Designing a nanobody against a Zoogloeaceae cupin

The site on this cupin from Zoogloeaceae mixes aromatic and aliphatic side chains with acidic and other polar groups. A binder must cover the oily surfaces without leaving the polar groups cut off from water and short of partners. The binder here is a nanobody, with three binding loops, CDR1 to CDR3. Every structure and effect described is computed, not measured.

Target sequence: MQGNLYAVEPAIRVEEAFSTLFANPVCRVERIVSFGHASPPGFWYEQDEDEWVVLLVGSAALAFADGRVLDLCAGDWTSLPARCRHRVESVSDDALWLAVHCRADEA

Starting nanobody: QVQLQESGGGLVEAGGSLRLSCLGSGLFSRYGNYGWFRQAPGKEREFVASIITSSGSTNYADSVKGRFTISRDNAKNTVYLQMSSLKPEDTAVYYCAGAKSYLNIVWGQGTQVTVSS

Co-folded model of the target and the binder:
């Protein structure tokens, strides 16, 4: 199986924004097409998995519960450890992401 | 794909109680975050409550703290909003929201809640 991360179909639906490129019991790799919508005020995201994410196209800002804001441009990546609260402060309508999620070690 | 359907809205007297339900279909059982928002006529949609599936942590808007409770029943693929001590200013269309990831949110169609004085 092969593909191109930048080959995005025109007029995709919101439910088709996520593409699983690889998955096994411990990790998955997803490509994510953004529609330019920031997280609604008060809506935070948190997960049990570790995530590594790269912005391939566009621009974004991620906000964290401790008040930090991380600005990203194309090529920038960050890791989001399990249970780290975060939200999208802003994102361009052309944003394209690649995310890797892995089971977190129990500490 | 997740599709969300709200129910339980209606007309209630001030001081009354109402429970809203949000039934998910498709991928609802996958881990995610859920919330309730509301929109009164002529106003912007505002946050009401959220629940983080993995930890069970909840968050509430100040205007509803102590009166509203969000909860989830995994067996029924349903998220609830228990509303009590309702006030006329709680009158709005209430929307369920679900997030598979921080990058995408799915909205329900809404259910009307009307609180008479």
């Amino acid at each position: 199986m092969q593909g191109n991360l930048y080959a995005v179909e025109p007029a995709i639906r919101v439910e088709e924004a996520f593409s699983t490129l690889f998955a096994n019991p411990v990790c998955r790799v997803e490509r994510i097409v953004s529609f330019g919508h920031a997280s609604p005020p008060g809506f935070w995201y948190e997960q049990d998995e570790d995530e590594w994410v790269v912005l391939l196209v566009g621009s974004a800002a991620l906000a964290f519960a401790d008040g930090r804001v991380l600005d990203l441009c194309a090529g920038d990546w960050t890791s989001l450890p399990a249970r780290c609260r975060h939200r999208v402060e802003s994102v361009s309508d052309d944003a394209l992401w690649l995310a890797v999620h892995c089971r977190a070690d129990e500490a | 794909q997740v599709q969300l359907q709200e129910s339980g809205g209606g007309l209630v007297e001030a001081g009354g109680s109402l429970r809203l339900s949000c039934l998910g279909s498709g991928l609802f059982s996958r881990y995610g975050n859920y919330g309730w928002f509301r929109q009164a006529p002529g106003k912007e949609r505002e946050f009401v409550a959220s629940i983080i599936t993995s930890s069970g942590s909840t968050n509430y808007a100040d205007s509803v703290k102590g009166r509203f409770t969000i909860s989830r029943d995994n067996a029924k693929n349903t998220v609830y909003l228990q509303m009590s001590s309702l006030k006329p200013e709680d009158t709005a269309v209430y929307y369920c929201a679900g997030a598979k990831s921080y990058l995408n949110i799915v909205w329900g169609q809404g259910t009307q809640v009307t609180v008479s004085s």

Numbering runs sequentially along each chain, not by an antibody scheme. Each variant is made from and compared with the incumbent, the best design so far. Substitutions are always in the nanobody, and target residues are marked as such.

1. What does Lys100Arg do in CDR3? Result: predicted affinity is about the same. Arginine keeps lysine's backbone hydrogen bond to target Tyr45 and adds packing on target Phe18 and a salt bridge to target Glu30. The extra contacts bring no clear advantage, so the starting design remains the incumbent.

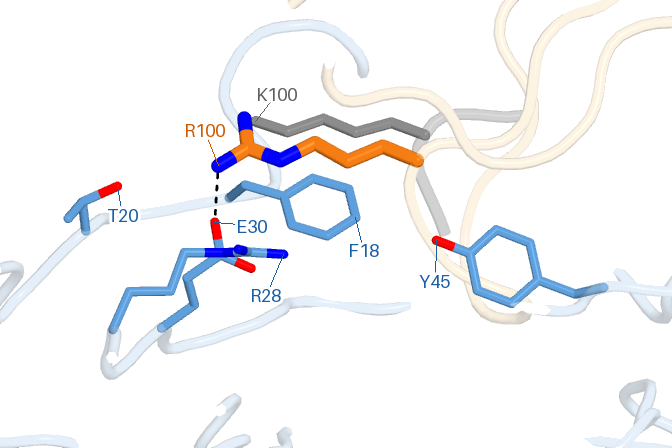
Lys100Arg, with the old side chain gray, the new one orange, and target Phe18, Glu30 and Tyr45 blue. Here and below, any dashes link polar atoms that lie close in one sampled model; the description keeps to bonds found in a majority of the models.

2. How do two aromatic substitutions, Ser50Tyr/Asn104Trp, fare? Result: the predicted effect is neutral. In CDR2, Tyr50 retains serine's contact with target Phe43, adds target Trp44 and hydrogen bonds to target Arg85. In CDR3, Trp104 spreads beyond target Phe18 to the target's Arg13, Val14, Ala17 and Phe35. Covering more surface is not automatically useful.

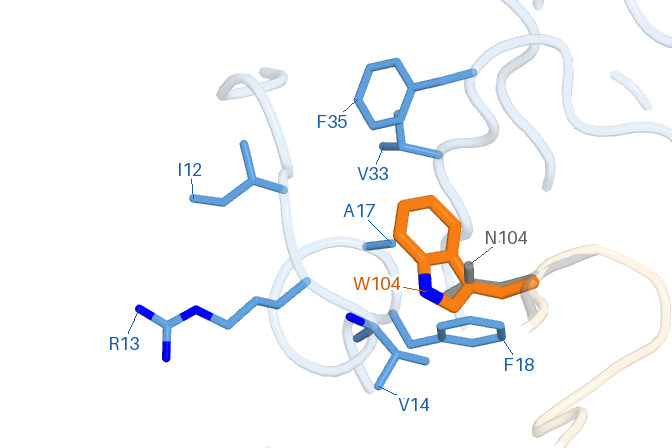
Asn104Trp beside target Arg13, Val14, Ala17, Phe18 and Phe35.

3. What follows from Tyr34Phe/Leu103Arg? Result: predicted affinity falls. Tyr34 in CDR1 only grazes target Phe43, whereas Leu103 in CDR3 rests against target Ile32 and Trp97. A charge may be unwelcome on that nonpolar surface, but the variant has no reliable modelled complex, and the two substitutions cannot be separated.

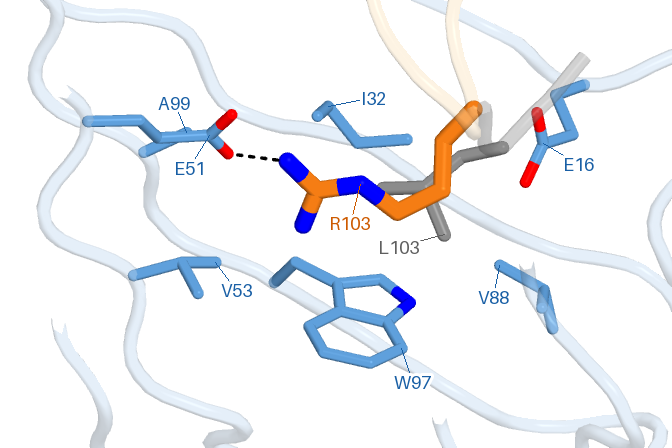
Leu103Arg near target Ile32 and Trp97.

4. Does Ser57Gly/Ile105Tyr change the picture? Result: the calculation has no clear preference. Gly57 gives up a marginal CDR2 contact with target Arg85. In CDR3, Tyr105 covers target Pro40 and Phe43 as isoleucine does, and adds a hydrogen bond to target Ser39, without net benefit.

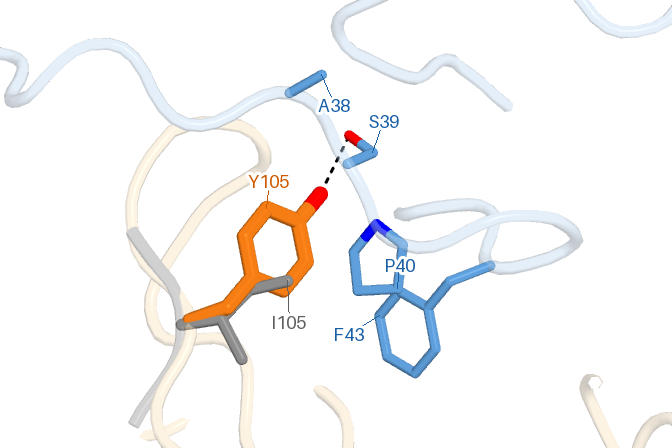
Ile105Tyr beside target Ser39, Pro40 and Phe43.

5. What about Asn33Leu/Ile52Met, in CDR1 and CDR2? Result: predicted affinity holds steady. Leucine meets the same target rings as asparagine, Phe43 and Tyr45, while methionine adds target Tyr45 to isoleucine's contact with target Glu46. Binder Ala97 replaces Ala99 against target Phe43. Neither substitution is carried forward from this variant.

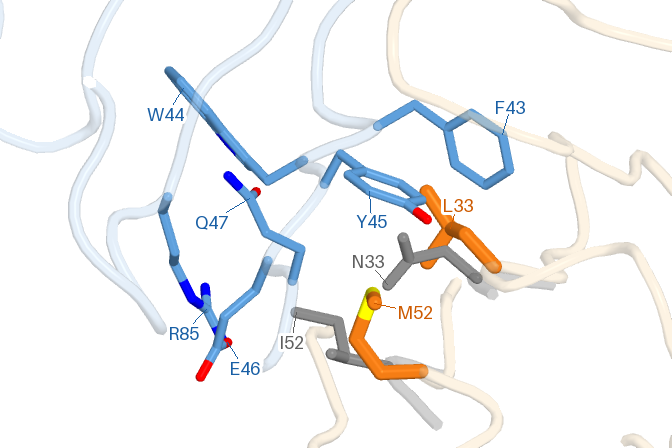
Asn33Leu/Ile52Met along target Phe43, Tyr45 and Glu46.

6. How does the site respond to Ser54Lys/Leu103Arg? Result: the pair is disfavored by the calculation. Ser54 in CDR2 skims target Glu46, Gln47 and Asp48, where lysine might seem suitable, but the variant cannot be placed on the target with confidence. Both variants that put arginine in place of the nonpolar Leu103 lose ground, making it the likely, though unisolated, cause.

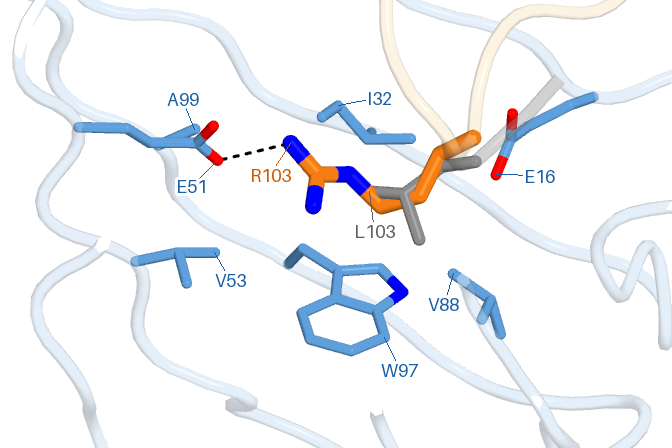
Leu103Arg among target Ile32, Val53, Val88 and Trp97.

7. What is the effect of Arg30His/Ser54Asp? Result: little change is expected. Neither arginine nor histidine at CDR1 position 30 keeps a steady contact with the target. Asp54 hydrogen bonds to the backbone of target Asp48 but also approaches its negative charge, so attraction and repulsion may cancel.

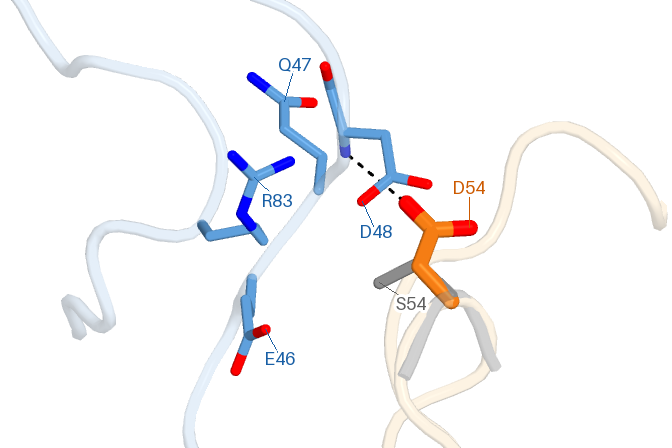
Ser54Asp near target Glu46, Gln47 and Asp48.

8. What happens with Ser101Phe alone, in CDR3? Result: predicted affinity falls sharply. The small serine lies against target Phe18, while phenylalanine yields no trustworthy arrangement of the complex. A rigid, bulky ring may fit poorly here, though there are no new contacts to confirm that reading.

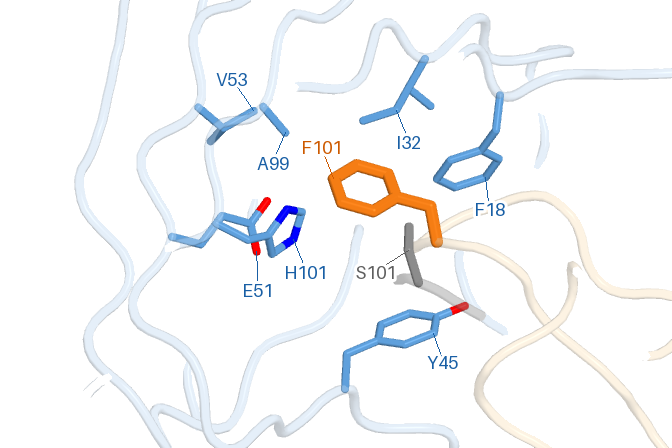
Ser101Phe with target Phe18, Tyr45 and Glu51.

9. How does Asn33Leu/Ser101Lys compare? Result: predicted affinity rises, and this variant becomes the incumbent. Position 33 still lies on target Phe43 and Tyr45. Position 101 leaves target Phe18, and the lysine runs along target Tyr45, hydrogen bonds to target Gln47 and His86, and forms a salt bridge with target Glu51. A flexible chain with a positive tip plausibly suits this aromatic and acidic recess, although the gain belongs to the pair. The loop also resettles, with binder Tyr102 moving off target Tyr45 and onto target Ile32 and Trp97.

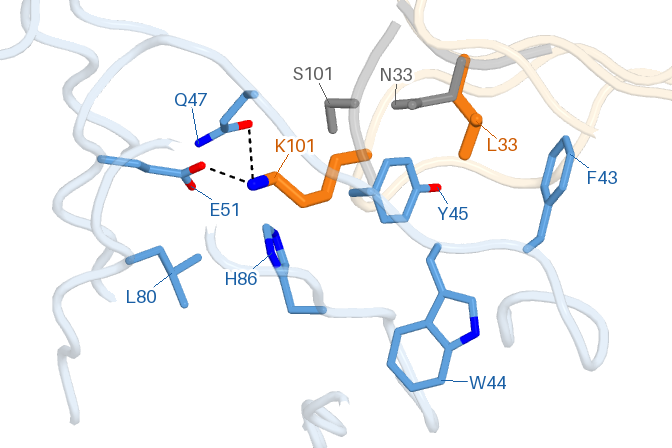
Asn33Leu/Ser101Lys with target Phe43, Tyr45, Gln47, Glu51 and His86.

10. What does Ser57Gly/Tyr102Trp bring? Result: the predicted effect is negative. Gly57 loses only glancing contacts. In CDR3, Trp102 keeps tyrosine's hydrogen bonds to target Ser34 and Glu51 and its packing on target Ile32, Val53, Val88 and Trp97, adding target Leu62. The contacts do not explain the decline, though the larger ring may be crowded.

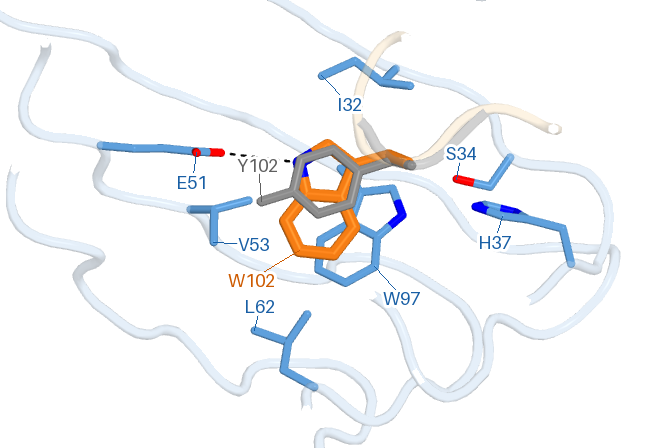
Tyr102Trp among target Ile32, Glu51, Val53, Leu62 and Trp97.

11. What does Leu33Asp do by itself? Result: it is expected to hurt. Leucine touches both target Phe43 and Tyr45, while aspartate keeps only the latter, and binder Ile52, Ala97 and Ala99 each lose a contact too. A short, charged side chain is probably a poor cover for these rings.

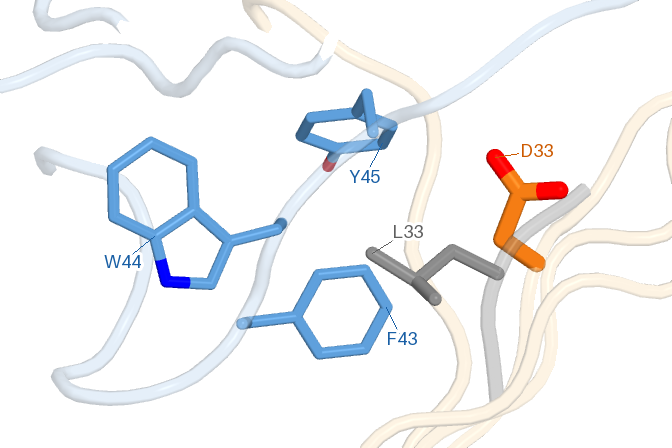
Leu33Asp beside target Phe43, Trp44 and Tyr45.

12. And Leu33Asn/Asn104His? Result: predicted affinity drops. Asn33 keeps both aromatic contacts and adds a hydrogen bond to the backbone of target Trp44. His104 stays against target His37 but loses the hydrogen bonds that Asn104 makes to target Glu16 in the incumbent. Either that loss or the greater polarity at position 33 could be responsible.

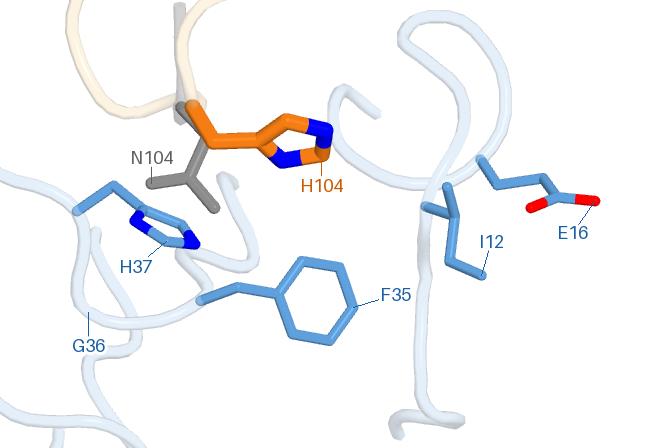
Asn104His near target Glu16 and His37.

13. How do two phenylalanines, Ser50Phe/Leu103Phe, perform? Result: the calculation disfavors them. Phe50 gives up serine's packing on target Phe43 and merely brushes target Trp44. Phe103 keeps target Phe18 but trades the target's Glu16, Ile32 and His37 for its Val14, Ala17 and Phe35. Binder Lys101 also loses packing on target His86, suggesting that the added bulk disturbs other positions.

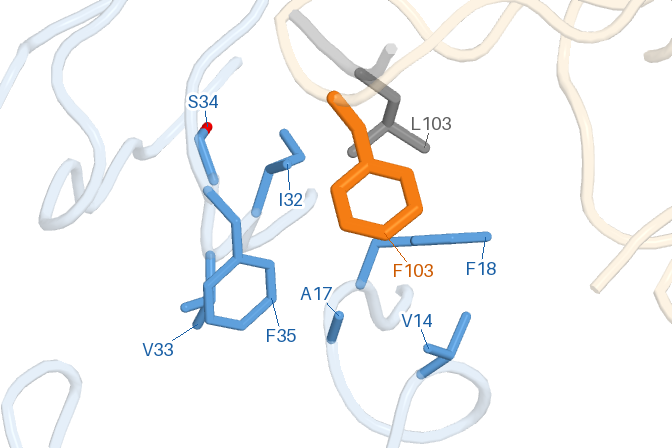
Leu103Phe with target Val14, Ala17, Phe18 and Phe35.

14. What comes of Ser57His/Leu103Pro? Result: the pair is expected to hurt. His57 turns a faint contact with target Glu46 into a hydrogen bond. Pro103 shifts from the target's Glu16, Phe18 and Ile32 to its His37, Ala38, Ser39 and Val88, and loses leucine's backbone hydrogen bond to target His37. Proline restricts the backbone and lacks an amide hydrogen, which may account for the cost.

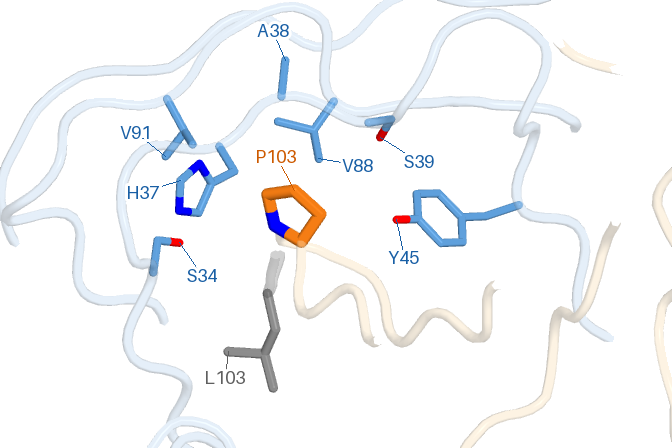
Leu103Pro beside target His37, Ala38, Ser39 and Val88.

15. What does Ile52Met do on its own? Result: it is favored by the calculation and joins the incumbent. Isoleucine rests on target Glu46, while methionine extends across target Tyr45, Glu46 and Gln47. Its longer, unbranched chain probably follows this loop more closely. The same substitution is part of a neutral pair in variant 5, which lacks Lys101, so its value may depend on context.

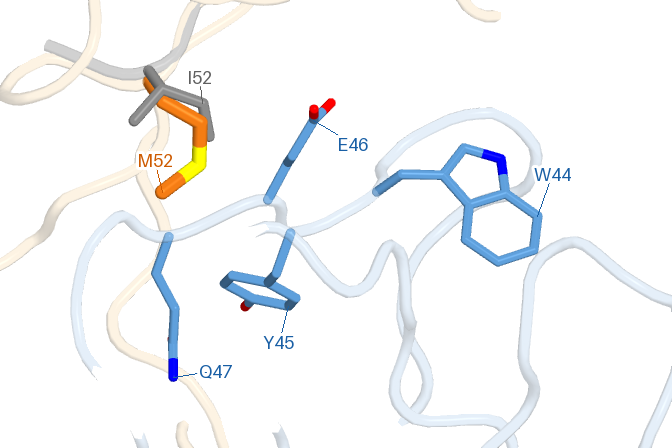
Ile52Met along target Tyr45, Glu46 and Gln47.

16. Does Tyr34Trp make a difference? Result: predicted affinity is essentially unchanged. Either ring makes only a glancing contact with target Phe43, so the larger one appears to have little to work with. Tyr34 stays.

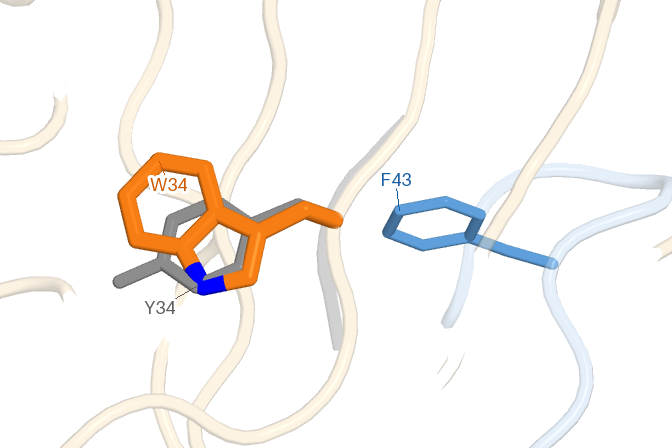
Tyr34Trp near target Phe43.

17. Where does Lys100Arg/Ile105Thr lead? Result: the predicted effect is positive, and both substitutions are carried forward. Arg100 stays on target Phe18, shedding lysine's salt bridge to target Glu30 but also its closeness to the positive target Arg28. Thr105 keeps target Pro40 and releases target His37 and Phe43. Elsewhere, binder Leu33 reaches target Trp44, binder Ser55 reaches target Asp48, and binder Lys101 gains a backbone hydrogen bond to target Tyr45. Reduced repulsion or better overall seating may explain the gain, but neither substitution can claim it alone.

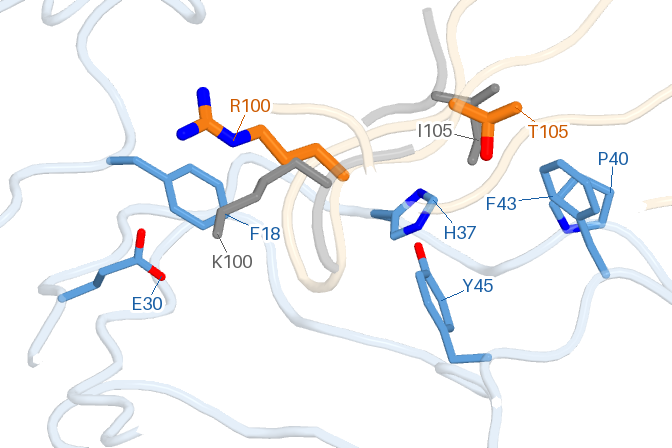
Lys100Arg/Ile105Thr with target Phe18, Glu30, His37, Pro40 and Phe43.

18. What about Leu33Ile/Thr105Tyr? Result: predicted affinity falls. Ile33 touches target Phe43, Trp44 and Tyr45 just as leucine does. Tyr105 keeps target Pro40 and adds packing and a backbone hydrogen bond to target His37. However, binder Ser55, Ala97 and Leu103 lose their respective contacts with target Asp48, Phe43 and Phe18, so the pair may unsettle the wider fit.

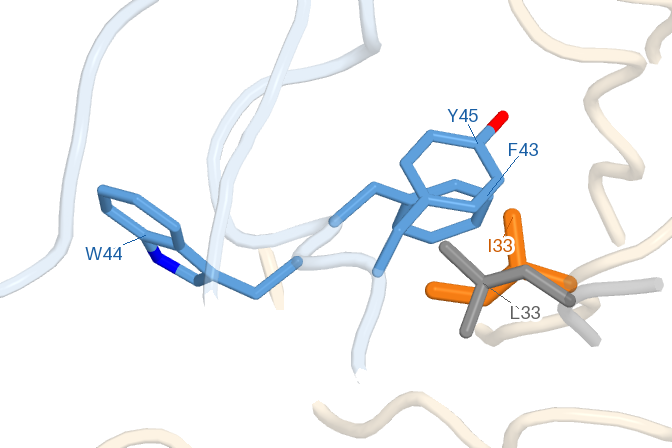
Leu33Ile against target Phe43, Trp44 and Tyr45.

The best design overall is variant 17, which carries Asn33Leu/Ile52Met/Lys100Arg/Ser101Lys/Ile105Thr. The calculation strongly favors it over the start, and its interface is predicted with confidence.

Final nanobody: QVQLQESGGGLVEAGGSLRLSCLGSGLFSRYGLYGWFRQAPGKEREFVASIMTSSGSTNYADSVKGRFTISRDNAKNTVYLQMSSLKPEDTAVYYCAGARKYLNTVWGQGTQVTVSS

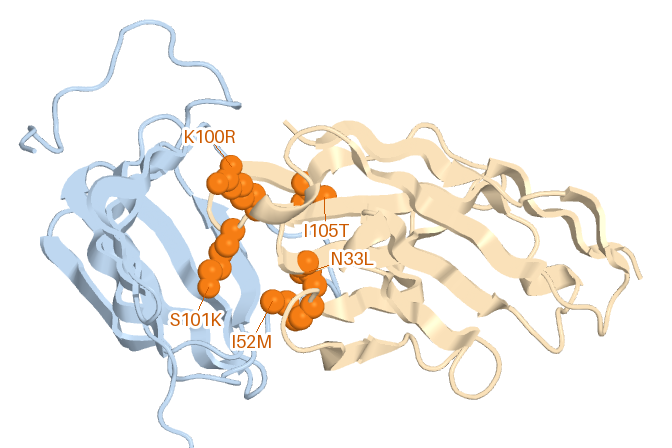
The whole final complex, with the target pale blue, the binder pale orange, and side chains that differ from the start as orange spheres.

What does this target want from a binder? The predictions favor a CDR3 that serves polar and oily groups together. Lys101 brings a flexible positive side chain to target Glu51, Gln47 and His86. Tyr102 sets a ring among target Ile32, Val53, Val88 and Trp97 while also hydrogen bonding to target Glu51. Leu103 supplies an aliphatic side chain beside target Phe18, which Arg100 also touches.

Along the target loop from Pro40 to Asp48, the predictions favor leucine at binder position 33 over the aromatic rings and flexible methionine at 52. Small side chains at 50, 97 and 99 lie against target Phe43, and the framework residues Phe37, Phe47 and Trp107 complete the cover. Threonine at 105 is favored when paired with Arg100.

The clearest things to avoid, according to the calculation, are phenylalanine at 101 and aspartate at 33. Paired substitutions also cast doubt on arginine, proline or phenylalanine at 103 and tryptophan at 102. Extra contacts alone often leave predicted affinity flat or lower, so each side chain is best judged by how the whole interface settles around it.